Designing a minibinder along the edge of a β-barrel strand

A phenylalanine ends the target chain, at the tip of a β-strand whose edge is available for pairing. The target is a TonB-dependent receptor-like beta-barrel domain-containing protein from a Bacteroidota bacterium, possibly just one domain of it. All structures and binding effects here come from computation rather than experiment.

Target sequence: MKGLNLSLAYTFSDFVYETYSAITIEVDNEGNITEEEKDFAGNIVPSVPKNNFYLALSYAYPFHRNVSGFIKFSYMGVSGLWVDDANSDKTSAYNLLNSVMGFDMQFGKFNILVSGSMNNMLDVVYVGFTNTNSSDRRFYEAGGPRNYFASLKLGYRF

Starting binder, 66 residues: GGTLNIELYIFYDEREGKLSIALFILLQYDDDDDGKELQQQVEQQKQQFLQEHNQEDPEDIFRSHQ

That phenylalanine is F158. The binder's first strand pairs with the target from there back to Y148, while its second helix lies across the neighboring strands, around the target's F70. Each mutant is built on the current lead, initially the starting binder, and compared with it.

T3->V + E7->K leaves predicted binding about the same. On the first strand, V3 rests against the target's R157 as threonine did. K7 still touches the target's K153 but cannot form a salt bridge with it, so that charge pair appears dispensable. The lead stays.

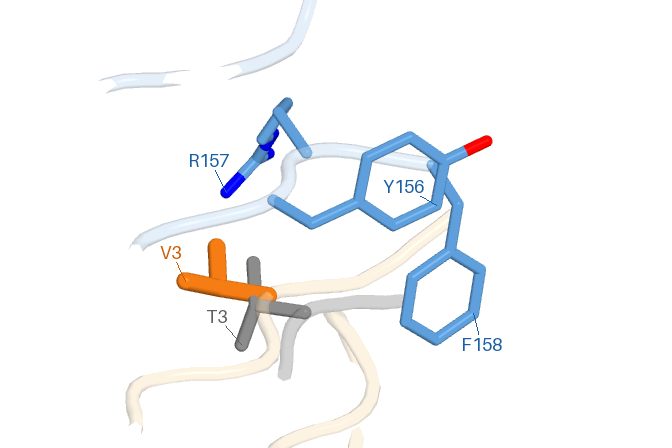
T3->V beside the target's Y156, R157 and F158, with the old side chain gray, the new one orange and target residues blue. Here and below, any dashes link polar atoms that lie close in one sampled model; the discussion ignores those that don't recur across predictions.

T3->L + E7->L + L50->I + E59->R is a poorer predicted binder and is dropped. The new strand leucines still meet the target's R157 and K153, but in the helices I50 nearly loses the target's F149 and R59 its L113. No salt bridge to K153 survives, which may add to the cost of looser packing.

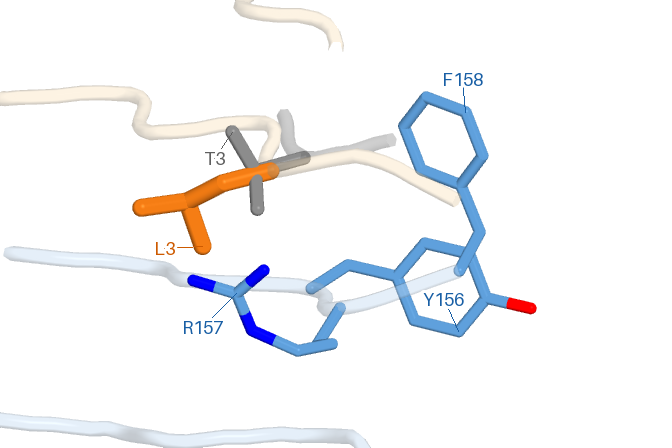
T3->L with the target's Y156, R157 and F158.

F11->Y + H65->N is expected to enhance affinity and becomes the current lead. Y11 stays against the target's N147 and leaves F149, which the binder's P58 now reaches. In the second helix, the smaller N65 keeps hydrogen bonds to the target's G3 and S58 but gives up histidine's wider packing. These contacts do not readily explain the gain.

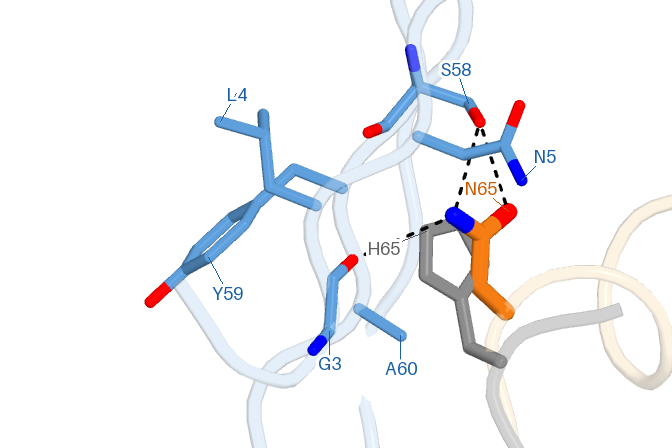
H65->N with the target's G3, L4, N5, S58, Y59 and A60.

With T3->S + E7->D + I10->L + V42->I, predicted binding is stronger, and all four swaps carry forward. L10 adds side-chain contact with the target's A150, and D7 keeps the salt bridge to its K153. S3 only grazes the target, and I42, in the first helix, has no lasting contact. The binder's F49 now meets the target's F149, a possible source of the gain, though no swap can be credited alone.

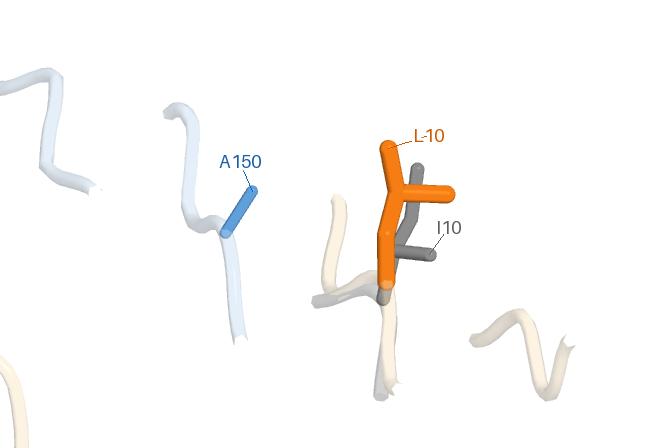
I10->L next to the target's A150.

S3->T + D7->E + Y9->F + Y12->F makes little difference to predicted binding, so the lead holds. T3 regains the target's R157, while E7 touches K153 without a salt bridge. F9 still covers the target's F149 and S151, and F12 its Y148, suggesting that the rings matter more than their hydroxyls.

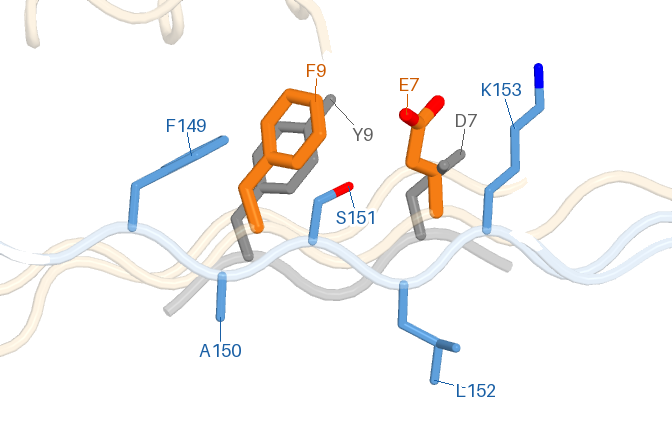
Y9->F and D7->E along the target's F149 through K153.

Q55->E + N65->S is a comparable predicted binder and is not kept. In the loop before the second helix, E55 retains the target's N119 and F149 but loses a hydrogen bond to N147. S65 trades a bond to the target's S58 for a backbone bond to its N5. Both positions seem to allow some polar variation.

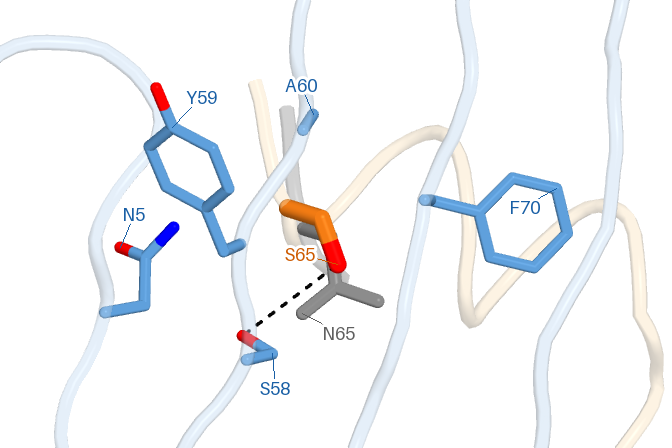
N65->S with the target's N5, S58, Y59, A60 and F70.

L4->I + L8->T + Y9->G + R15->M is expected to reduce affinity and is set aside. I4 and T8 preserve strand pairing, I4 adds packing on the target's Y156, and M15 stays on its P145. Glycine, however, removes the ring that covered the target's F149 and S151. It also favors strands poorly, making it a plausible culprit.

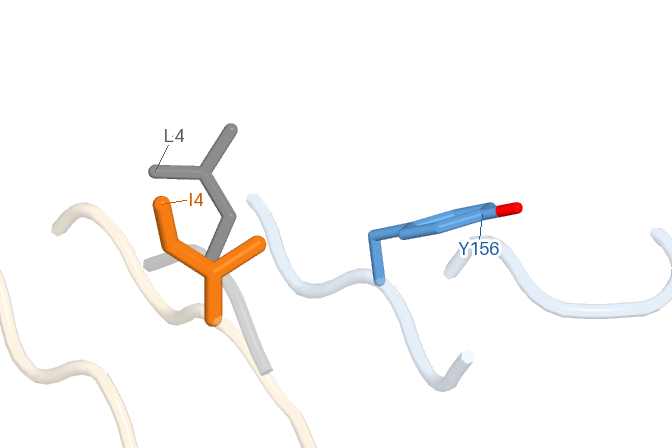
L4->I against the target's Y156.

For G1->V + I6->T + Y9->H + Q55->R, predicted binding is weaker, and the lead is unchanged. V1 reaches the target's F158, H9 hydrogen-bonds to its S151, and R55 to its S117 and N147. T6 keeps its backbone pairing. The binder's D7 salt bridge and L10 packing disappear, and the more polar residues at 6 and 9 may suit this largely hydrophobic surface less well.

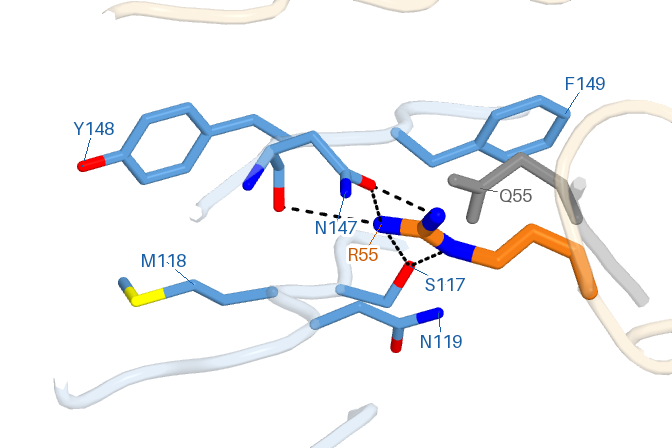
Q55->R with the target's S117, M118, N119, N147, Y148 and F149.

N5->D + L10->I + L27->K + I61->V is a better predicted binder and takes over as the current lead. D5 hardly meets the target, I10 gives up side-chain contact with its A150, and K27, on the second strand, still lies against its F158. The smaller V61 keeps the target's F70 and V100, while the neighboring binder residue F62 extends onto V114 and S115. A better seated helix could explain the gain. The binder's R15 also recovers a salt bridge to the target's D123, as D7 loses its own.

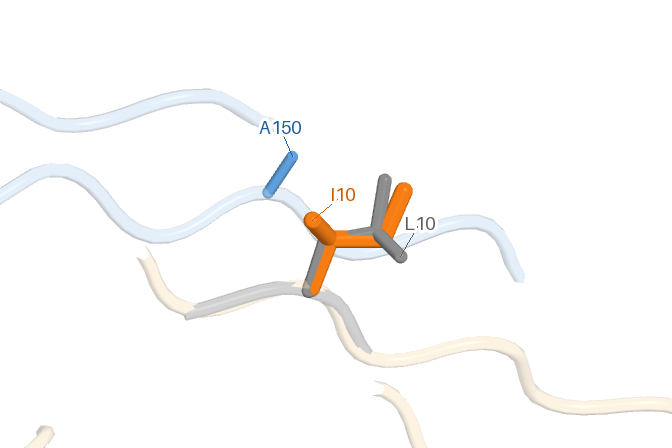
L10->I beside the target's A150.

E14->R + R15->K + F62->L + Q66->I weakens predicted binding and is discarded. In the loop after the first strand, E14 paired with the target's R146 and bonded to Y148; R14, perhaps repelled by R146, holds neither. K15 loses the target's D123, and terminal I66 makes no stable contact. L62 keeps only the target's F70 and D104 from the broad patch that phenylalanine covered. Either the loop or the helix could account for the decline.

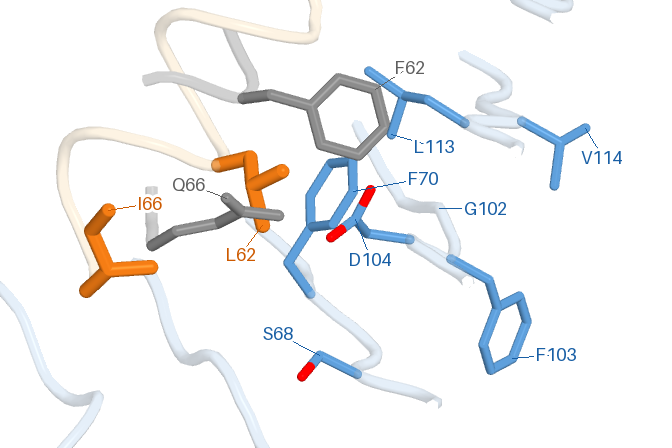
F62->L and Q66->I with the target's S68, F70, G102, F103, D104, L113 and V114.

S3->P + D7->E + Y11->F + R15->K is a much poorer predicted binder and is not adopted. E7 bridges to the target's K153 and F11 regains its F149, while K15 loses D123. More telling, the binder's G2, K27 and Y29 all lose their hold on the target's F158. Proline at 3 probably distorts the start of the paired strand.

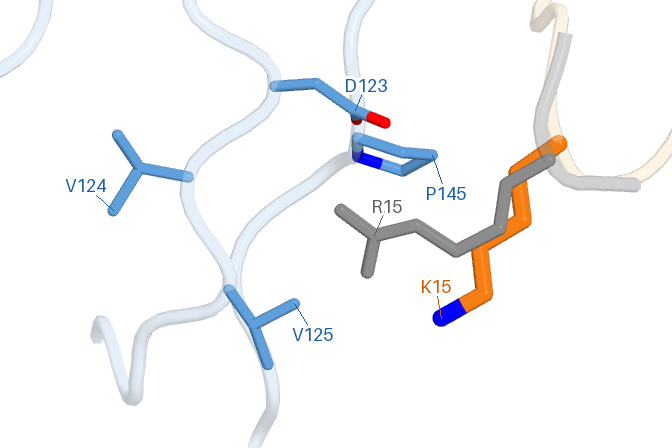
R15->K with the target's D123, V124, V125 and P145.

After D7->E + I10->L, predicted binding is essentially unchanged, and the lead remains. E7 touches the target's K153 as aspartate did, and L10 restores packing on its A150. That contact brings no net benefit here, so it seems unlikely to explain the earlier gain with leucine.

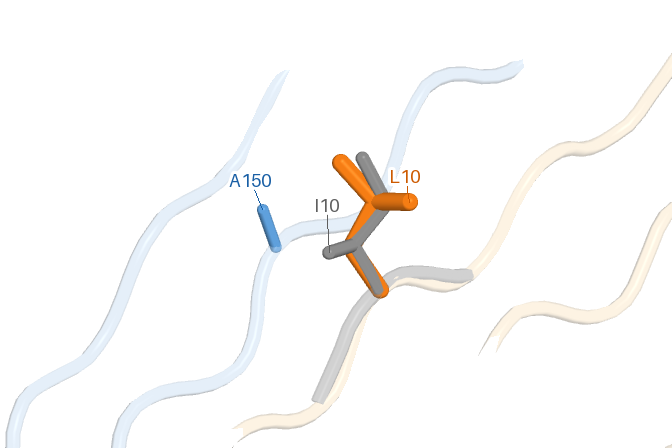
I10->L with the target's A150.

I10->N + Q66->R is expected to lower affinity and is left behind. N10 keeps the backbone bond to the target's A150, and R66 makes no lasting contact. Elsewhere, the binder's F62 slips off the target's G102 and F103. Asparagine is less hydrophobic and less suited to a strand than isoleucine, which may unsettle the binder's fold.

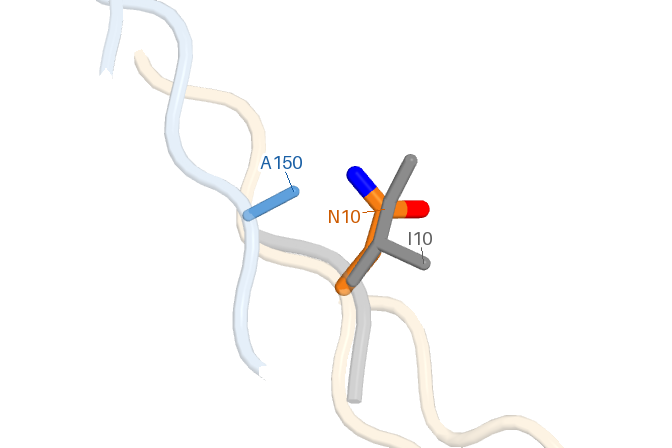
I10->N alongside the target's A150.

Predicted binding is far weaker with G2->L + K27->L + P58->G + V61->F, which is not retained. L2 packs against the target's F158, but the binder's L27 and Y29 draw away from it. G58 loses proline's contact with the target's F149 and S151. The bulky F61 trades the target's V100 for its S58, and the binder's F62 leaves V114 and S115, suggesting a displaced helix.

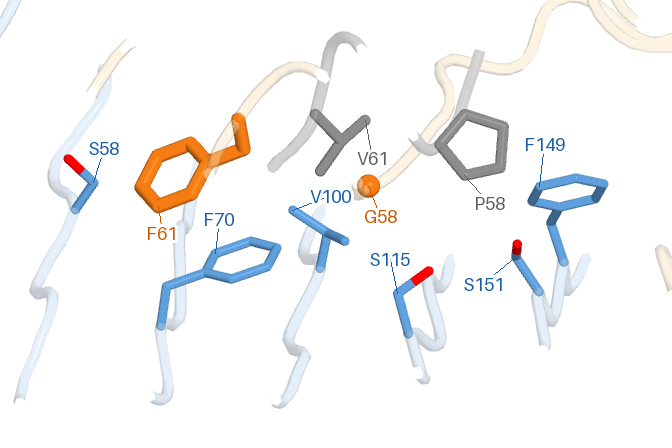
V61->F and P58->G with the target's S58, F70, V100, S115, F149 and S151.

G2->P + P58->G is a poorer predicted binder, so the lead stands. P2 keeps a backbone bond to the target's F158 and packs on it, but the binder's K27 and Y29 lose contact, as they did with leucine at 2. G58 again leaves the target's F149 and S151. The decline is smaller than in the previous mutant, hinting that F61 or another swap there added to the damage.

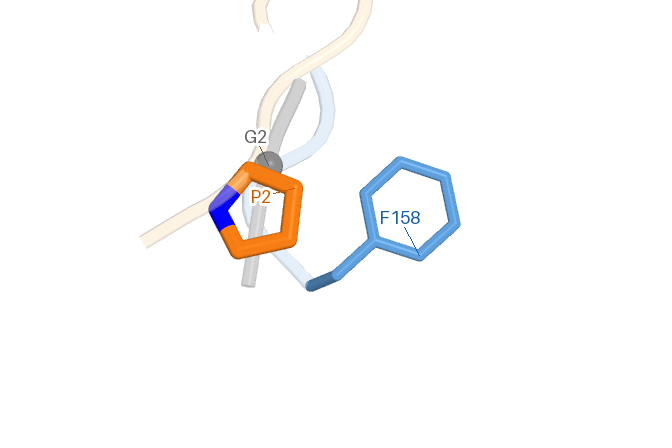
G2->P at the target's F158.

L8->F + D13->E + R15->A + Q66->E has no clear effect on predicted binding and is not carried forward. F8 preserves strand pairing, E13 adds contact with the target's N147, and E66 sits near the like charge of its D104. A15 still touches the target's P145 without bridging to D123, so that salt bridge appears optional too.

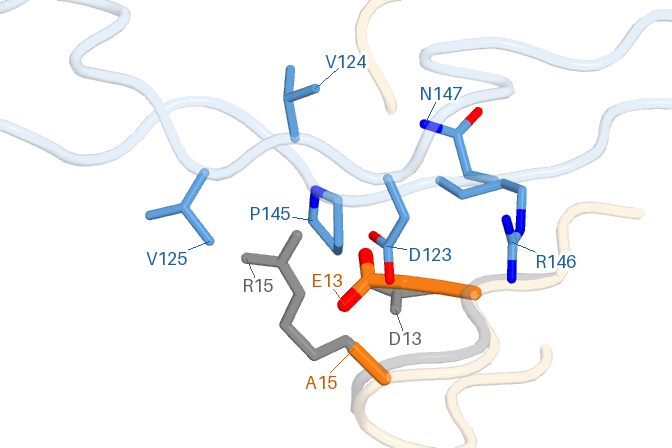
R15->A and D13->E with the target's D123, V124, V125, P145, R146 and N147.

The best design overall is the current lead, a far better predicted binder than the start, with a confidently modelled interface. It carries T3->S + N5->D + E7->D + F11->Y + L27->K + V42->I + I61->V + H65->N.

Final sequence: GGSLDIDLYIYYDEREGKLSIALFILKQYDDDDDGKELQQQIEQQKQQFLQEHNQEDPEDVFRSNQ

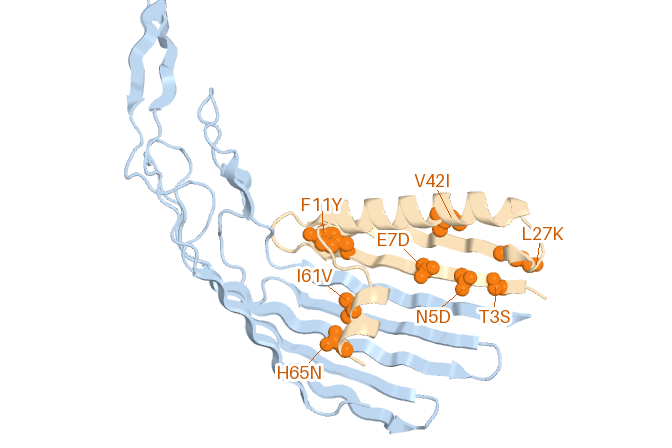
The final complex, with the target pale blue, the binder pale orange and side chains that differ from the start as orange spheres.

The predictions favor an unbroken binder strand, from G2 to Y12, paired with the target from F158 back to Y148. They favor glycine at 2, with K27 and Y29 against the target's F158, tyrosine or phenylalanine at 9 and 12, and isoleucine or leucine at 10. The target's F149 is best covered by the binder's Y9, F49, L50, Q55 and P58. Around the target's F70, the preferred pairing is a compact hydrophobic residue at 61 and a broad aromatic at 62. An acid at 14 complements the target's R146, whereas salt bridges from binder positions 7 and 15 seem optional.

Most swaps came in groups, so the cautions are inferences: avoid proline at 2 or 3, glycine at 9 or 58, polar residues at 6 or 10, positive charge at 14 or 59, extra bulk at 61 and a smaller side chain at 62.